Mutating an antibody Fv against an SHSP domain-containing protein

An arginine stands out at this site, on a helix just past a loop, where it offers both a positive charge and a long aliphatic stem to any binder that approaches. The target is an SHSP domain-containing protein from Actinomycetota, and the sequence used may be one domain of it.

Target sequence: MMADGFNPQEMIDRFRERAEAVKKRNLPAVGGEERRLFIEQAERDFMDFSIISDASATLENGILTLSIDLRPPDSQSGEQG

Starting Fv: VH: QVQLVQSGAEVKKPGSSVKVSCKASGGIFSNYIISWVRQAPGQGLEWMGWIEVYSDYTNYAQKFQGRVIITADESSNTAYMELNSLKSEDTAVYYCAKDYFDPDNIIQYLDGEGFDIWGQGTMVTVSS VL: DIVLTQTPLSLPVSLGDQASISCRSSQSLLNVFGDNLLHWYLQKPGQSPKLLIYKASNRFSGVPDRFSGSGSGTDFTLKISRVEAEDLGVYFCSQYDYDTPVTFGAGTKLELK

The two are predicted to dock like this:
Amino acid sequence: MMADGFNPQEMIDRFRERAEAVKKRNLPAVGGEERRLFIEQAERDFMDFSIISDASATLENGILTLSIDLRPPDSQSGEQG
Amino acid sequence: QVQLVQSGAEVKKPGSSVKVSCKASGGIFSNYIISWVRQAPGQGLEWMGWIEVYSDYTNYAQKFQGRVIITADESSNTAYMELNSLKSEDTAVYYCAKDYFDPDNIIQYLDGEGFDIWGQGTMVTVSS
Amino acid sequence: DIVLTQTPLSLPVSLGDQASISCRSSQSLLNVFGDNLLHWYLQKPGQSPKLLIYKASNRFSGVPDRFSGSGSGTDFTLKISRVEAEDLGVYFCSQYDYDTPVTFGAGTKLELK
Repeated sequence: MMADGFNPQEMIDRFRERAEAVKKRNLPAVGGEERRLFIEQAERDFMDFSIISDASATLENGILTLSIDLRPPDSQSGEQG
Repeated sequence: QVQLVQSGAEVKKPGSSVKVSCKASGGIFSNYIISWVRQAPGQGLEWMGWIEVYSDYTNYAQKFQGRVIITADESSNTAYMELNSLKSEDTAVYYCAKDYFDPDNIIQYLDGEGFDIWGQGTMVTVSS
Repeated sequence: DIVLTQTPLSLPVSLGDQASISCRSSQSLLNVFGDNLLHWYLQKPGQSPKLLIYKASNRFSGVPDRFSGSGSGTDFTLKISRVEAEDLGVYFCSQYDYDTPVTFGAGTKLELK
């Protein structure tokens, strides 16, 4: 049911769209600490959505697996050396 | 065309205060962030603080905290910088400068384009 | 506060020379969105500073294409491909983010030999 018609790459692409949408949020008419916290929330959202948008996905037997490699690029490209 | 026009030169004694004005024309004043930057003779640029006209929020450089007051008056499209307890070391040209931001677009605020318009400068001389 | 170190402090040139000015930051100026929040200004003798380059590499409106900015993170460069008389003056790099103090480099004086 949930796996039927579900495309993991389309979900991942929507997270990329969400990341880009963070940049277009309206600033609330507040200042100081309250605005700083709003901006920090936007930065966190952008990072979280961007991380998910870089996932590798598999869907097998109704199990969705998302793999996200957070290693520095040097570590990823250098297998064991 | 946006312009920032500052009040004229001032000669002050140590221990007194100075209040410099910065009148904006053109654009939407409430969307401005107005910074005050000073330059002692033959020296570099030193940021003093800013005001976000939209919210009246101020942010001051640590060096000037407690001595500087930055305000804005939307009815006259004018920002002010008041520096108290003047010393000879405060002799400088004082500039106002604006940053652009769009309150309906967070990236414009987070991603400021630098100070695109500067006032002509106000010489403040502190001497006994 | 973020310290910006400019080199050289004085750059004598002949008209037509290429000029290169460095700005090094005490910490990365790259934000979460991928922009480098470093800006370049020119202050001509007797004038207010004017914006040349914003966010490391973007020329401000009306700035000739002989000016270019480059760099990322902590190391930034302003280049002038062919110096003209109107380019003489003091160049400043500057940085700020939404809640940090604005800081400037000490300046680089571009002057005739």

Every structure and outcome here is a model's prediction, and none is a laboratory measurement. Binder residues carry H: or L: for the heavy or light chain, target residues carry no prefix, and numbering is sequential along each chain. Each mutant is built on and compared with the best design so far, called the template.

The arginine is R35, and at the start it forms a salt bridge with H:E52. CDR-H2 lies along the preceding loop at A29 and G31. CDR-H3 makes backbone hydrogen bonds to K23, R25 and L27 and reaches F38 and I39 on the helix, while the light chain meets K23, I39, E43 and F46.

The first mutation is H:D104Q in CDR-H3, where the aspartate only grazes K24, R25 and N26. The binder bearing it is predicted to engage the target about as tightly as the template does, so the template stays. Glutamine grazes the same residues. Despite the basic side chains nearby, the negative charge seems to contribute little, probably because it is not engaged in a salt bridge.

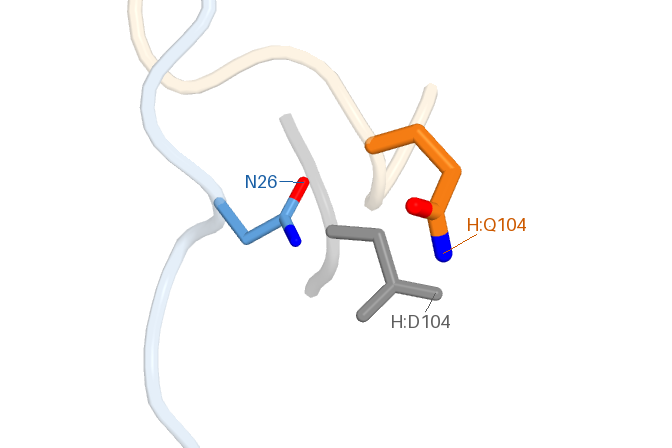
H:D104Q near N26, with the old side chain in gray, the new one in orange and the target in blue. Here and below, any dashes link polar atoms that lie close in one sampled model; the text counts only contacts that most of the models share.

H:Y109F removes the hydroxyl from a CDR-H3 tyrosine that rests against L27 and I39. Introduced into this binder, it has essentially no effect on predicted binding and is not kept. Phenylalanine retains both contacts and adds R35. H:E52 also comes to lie against R35, and L:D99 approaches the like-charged E40. The ring appears sufficient for these hydrophobic neighbours.

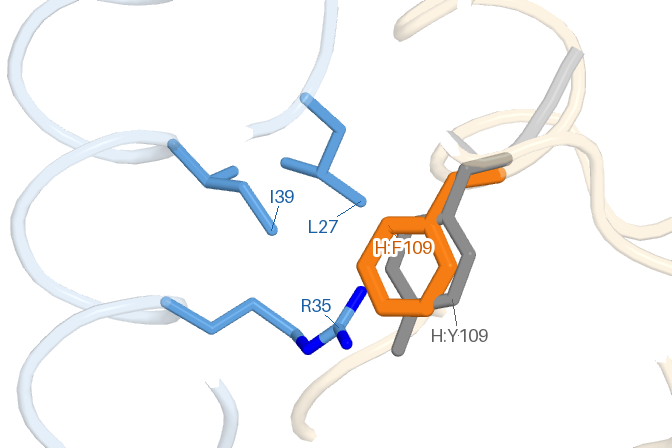
H:Y109F with L27, R35 and I39.

H:P103E replaces a CDR-H3 proline whose backbone hydrogen-bonds to that of L27. This mutant's predicted affinity is similar to the template's, and the proline stays. Glutamate makes no lasting contact with the target, which suggests that this particular hydrogen bond is dispensable.

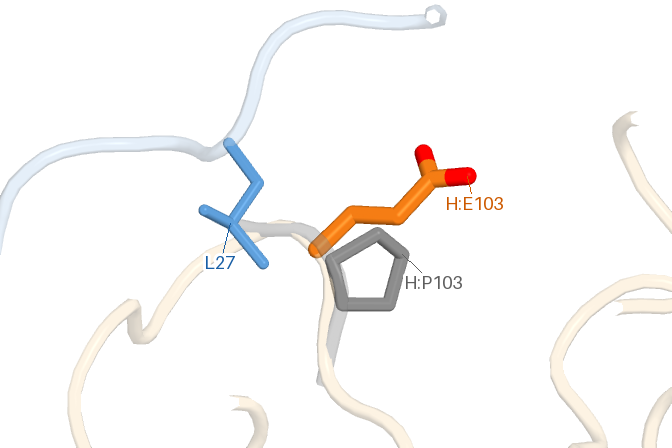
H:P103E beside L27.

H:P103S puts a small polar residue in place of the same proline, the backbone partner of L27. This CDR-H3 substitution leaves modelled binding about as it is and is not carried forward. Serine only brushes L27, while H:F101 gains a contact with R35. With two quite different replacements tolerated, the rigidity of proline does not seem essential here.

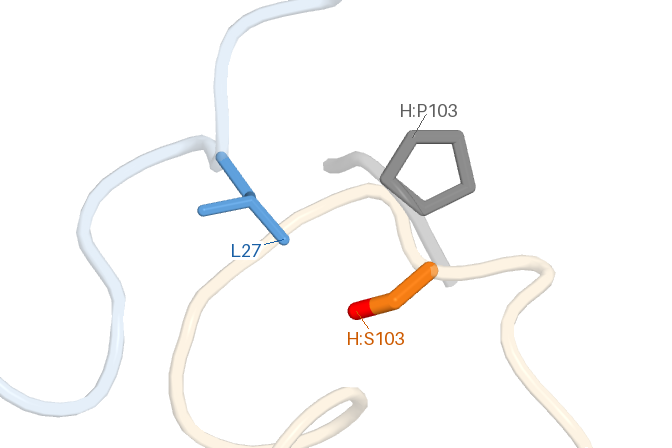
H:P103S beside L27.

H:G114A adds a methyl group to a CDR-H3 glycine that has no stable target contact. The binder with it matches the template in predicted binding, and the template is unchanged. Alanine also stays off the target, but the pose shifts. H:E52 gains a hydrogen bond to the G32 backbone, H:Y54 meets V30, and H:D111 comes near the like-charged E43. Meanwhile H:P103 loses its bond to L27, and H:I106 loses both its bond and its packing with R25. The gains and losses may roughly cancel.

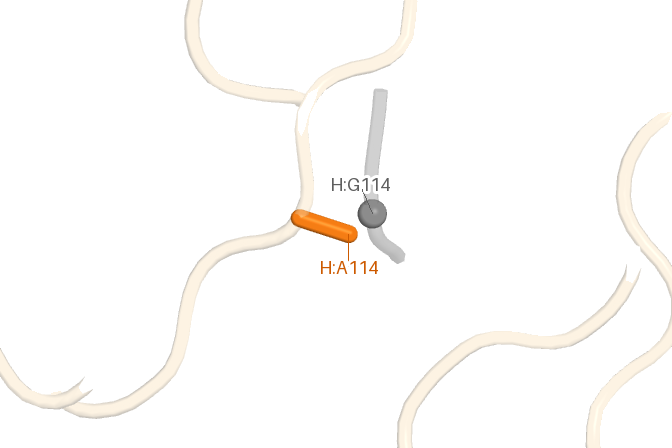
H:G114A, with no target residue close enough to draw.

L:F60A trims a CDR-L2 phenylalanine that has no persistent contact with the target. The model suggests that it enhances recognition, and this mutant becomes the template. Alanine makes no contact either, so the contacts do not explain the gain. An indirect effect on the neighbouring loops is possible.

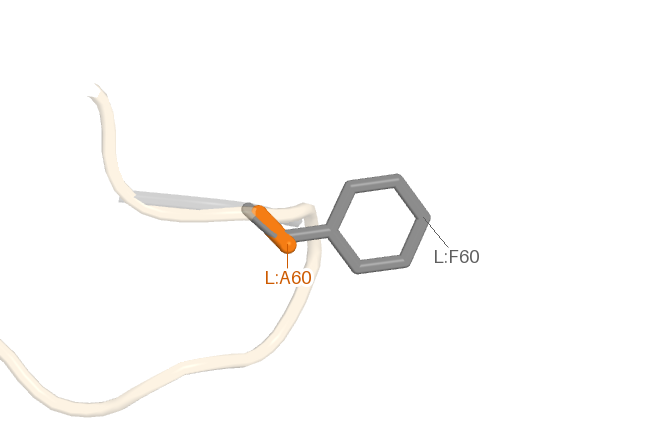
L:F60A, with the old binder laid onto the new pose and no target residue close enough to draw.

The next mutant combines H:Y57F in CDR-H2 with L:Y98R in CDR-L3. In the current template, H:Y57 lies against G31 and R35, while L:Y98 touches I39 and E43 and hydrogen-bonds to E43. The binder bearing both is predicted to engage the target less tightly than the template, and it is dropped. The model cannot place it reliably, so there are no new contacts to read. Arginine might seem a natural partner for E43, but it also replaces a ring lying against I39. Neither mutation can be blamed individually.

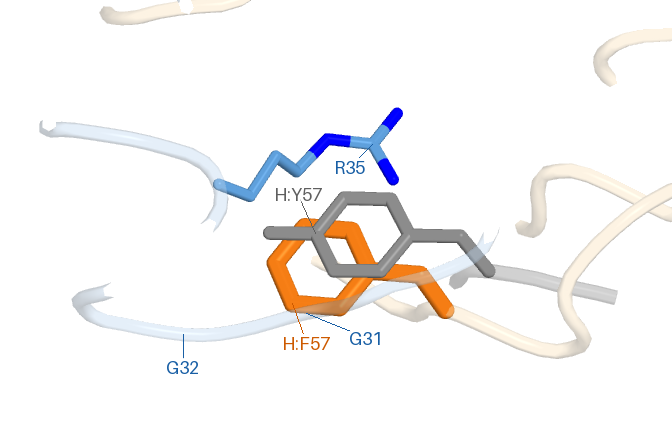
H:Y57F with G31, G32 and R35.

H:S55R and H:I106L come together. The CDR-H2 serine just skims A29. The CDR-H3 isoleucine nestles among K23, R25, L27 and F38, with backbone hydrogen bonds to K23 and R25. Introduced as a pair, they have no clear effect on computed binding, and the template stays. H:R55 reaches L27 and hydrogen-bonds to the V30 backbone, but brings its positive charge close to R35. H:L106 keeps the backbone bonds and all the packing except that with K23. Elsewhere H:Y109 trades I39 for R35, and L:F33 gains E43. Charge repulsion may offset what the new contacts offer.

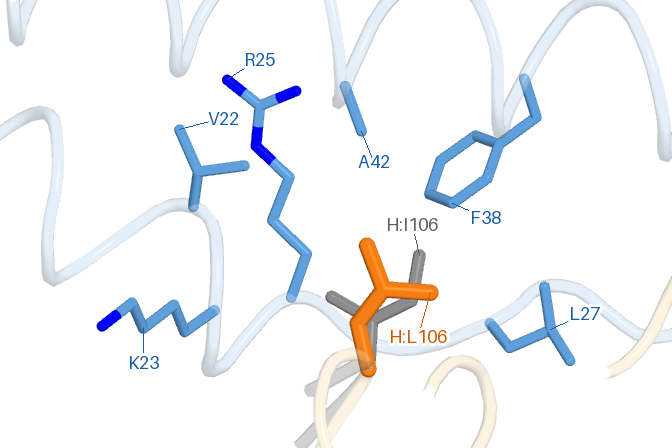
H:I106L among V22, K23, R25, L27, F38 and A42.

A triple mutant joins H:S55R, H:Y57F and H:I106L, changing the serine near A29, the tyrosine on G31 and R35, and the isoleucine beside F38. Its predicted affinity is similar to the template's, and it is not kept. H:R55 now touches L27 and hydrogen-bonds to the backbones of L27 and P28. H:F57 covers V30 as well as G31 and R35. H:L106 holds its backbone bonds and its packing with R25 and F38, and H:Y109 lets go of I39. Set against the previous mutant, this suggests that the hydroxyl of H:Y57 is expendable.

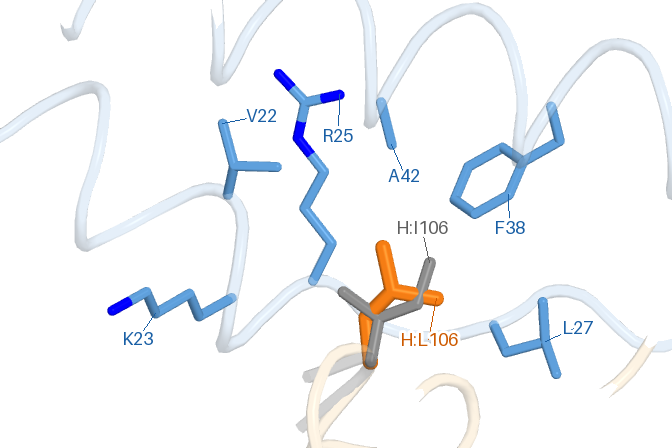
H:I106L in the triple mutant, with V22, K23, R25, L27, F38 and A42.

H:S55R is then made alone, at the serine that skims A29. This CDR-H2 mutation weakens predicted binding and is discarded. No dependable pose emerges. A long cationic side chain near R35 is a plausible liability, although both mutants that also carried H:I106L tolerated it. The leucine may have compensated, but the contacts do not show how.

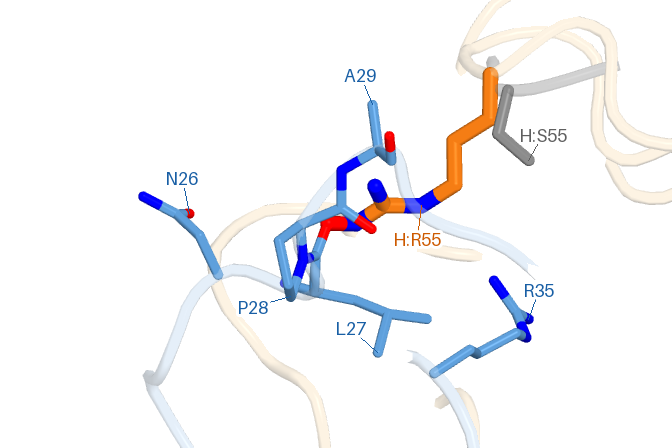
H:S55R with N26, L27, P28, A29 and R35.

H:Y57F and H:I106L are now combined with H:I107Y. The first two again replace the tyrosine on G31 and R35 and the isoleucine beside F38. H:I107, in CDR-H3, lies against K23 and shares a backbone hydrogen bond with it. The binder with all three is predicted to outbind the template and takes its place. H:F57 adds V30, H:L106 keeps its backbone bonds and sits against R25 and F38, and H:Y107 preserves both interactions with K23. An aromatic ring can offer a broad surface to a lysine side chain, which may help. However, this mutant differs from the earlier triple at both H:55 and H:107, so the tyrosine cannot take sole credit.

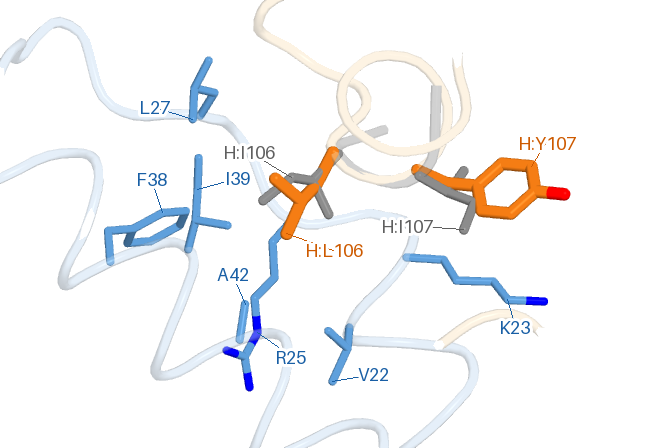
H:I106L and H:I107Y with V22, K23, R25, L27, F38, I39 and A42.

H:D111S removes a negative charge from a CDR-H3 position with no regular target contact. The model suggests that it improves recognition, and it joins the template. Serine makes no direct contact either. The aspartate did approach E43 in the shifted H:G114A pose, so relief of longer-range repulsion from the acidic part of the helix is a possible, tentative reason.

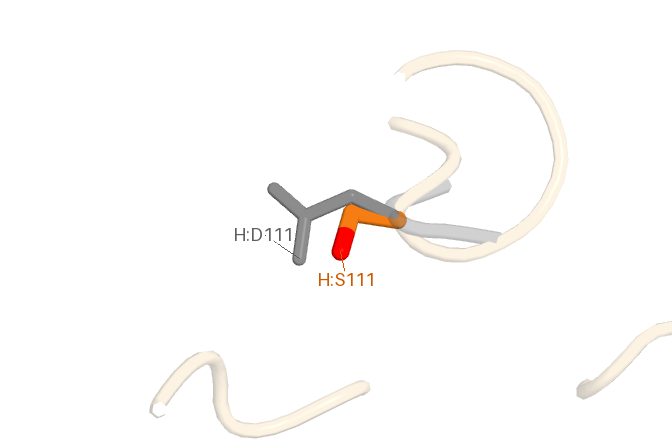
H:D111S, with no target residue near enough to show.

H:F57M is paired with L:Y98K. The phenylalanine covers V30, G31 and R35, and the tyrosine at this point touches I39. The binder bearing both is expected to engage the target more tightly than the template, and both are carried forward. H:M57 keeps G31 and R35, while L:K98 has no settled contact. H:Y54 gains a hydrogen bond to the L27 backbone and packs against P28 and A29, and H:Y109 loses I39. Flexible methionine may let CDR-H2 settle closer to the loop, though the two effects are not separated. Since the mutant with arginine at L:98 fared worse in another background, positive charge there is no general recipe.

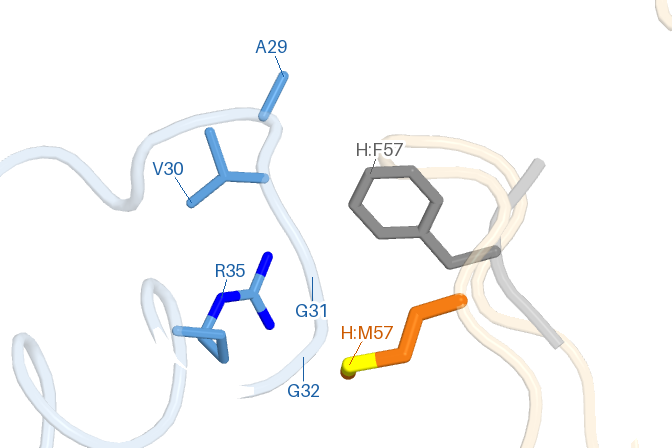
H:F57M with A29, V30, G31, G32 and R35.

H:Y54F and H:L106W change two well-engaged residues. The tyrosine hydrogen-bonds to the L27 backbone and lies over P28 and A29. The leucine fits against R25 and F38, with backbone bonds to K23 and R25. Introduced together, they severely impair predicted binding and are rejected. The model finds no trustworthy pose. Phenylalanine lacks the hydroxyl that presumably bonds to L27, and tryptophan may be too bulky for the space beside F38. Either or both could be responsible.

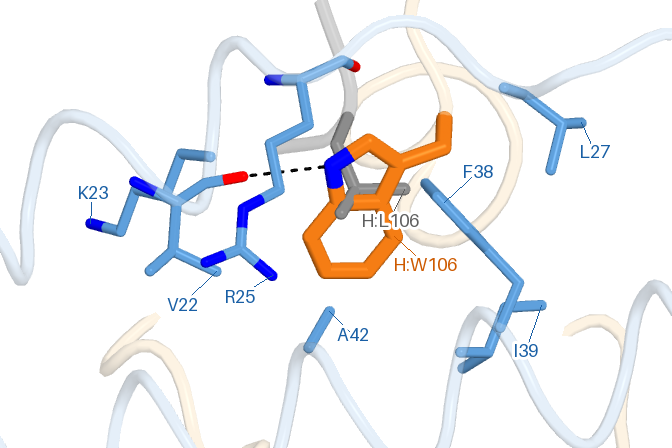
H:L106W among V22, K23, R25, L27, F38, I39 and A42.

H:L106A shortens that same leucine, which sits against R25 and F38. This mutant's predicted affinity is far lower than the template's, and the leucine stays. Alanine retains both backbone bonds and touches R25, but no longer reaches F38. H:Y54 also loses its bond to L27, H:S55 leaves A29 and V30, and L:D99 comes close to the like-charged E43. The backbone bonds alone are apparently not enough, and the hydrophobic side chain seems to anchor the wider interface.

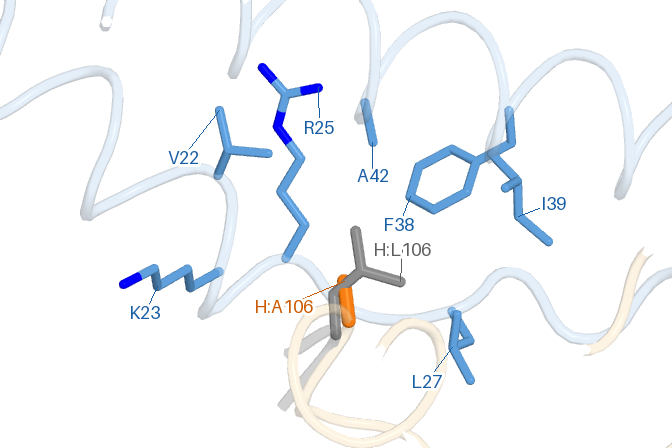
H:L106A among V22, K23, R25, L27, F38, I39 and A42.

The best design overall is the template established by H:F57M and L:Y98K. Relative to the start, it carries H:Y57M, H:I106L, H:I107Y, H:D111S, L:F60A and L:Y98K. It is predicted to bind far better than the starting Fv, and the model is confident in its interface.

Final Fv: VH: QVQLVQSGAEVKKPGSSVKVSCKASGGIFSNYIISWVRQAPGQGLEWMGWIEVYSDMTNYAQKFQGRVIITADESSNTAYMELNSLKSEDTAVYYCAKDYFDPDNLYQYLSGEGFDIWGQGTMVTVSS VL: DIVLTQTPLSLPVSLGDQASISCRSSQSLLNVFGDNLLHWYLQKPGQSPKLLIYKASNRASGVPDRFSGSGSGTDFTLKISRVEAEDLGVYFCSQYDKDTPVTFGAGTKLELK

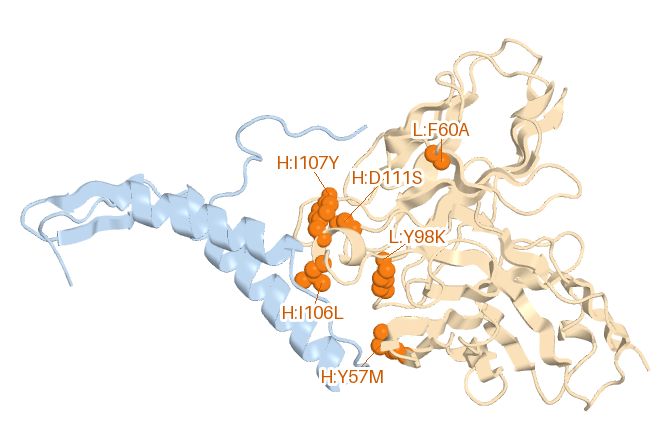
The whole final complex, with the target in pale blue, the binder in pale orange and the side chains that differ from the start as orange spheres.

The predictions favor a CDR-H3 that pairs its backbone with K23 and R25 and places a medium-sized aliphatic side chain, leucine or isoleucine, at H:106 against F38. In the best design, tyrosine at H:107 lies against K23, aromatic rings at H:101 and H:109 cover L27, and H:L110 meets I39. R35 takes a salt bridge from H:E52, a hydrogen bond from H:Y109 and nonpolar contact from H:M57. The target loop is met by tyrosine at H:54 and a small serine at H:55, while the hydrophobic L:V32 and L:F33 both reach F46. Away from direct contact, the predictions prefer serine to aspartate at H:111 and alanine to phenylalanine at L:60, and they tolerate the changes tried at H:103 and H:104. They argue against shrinking H:106 to alanine, against combining tryptophan there with loss of the H:Y54 hydroxyl, and against introducing arginine on its own at H:55, near R35.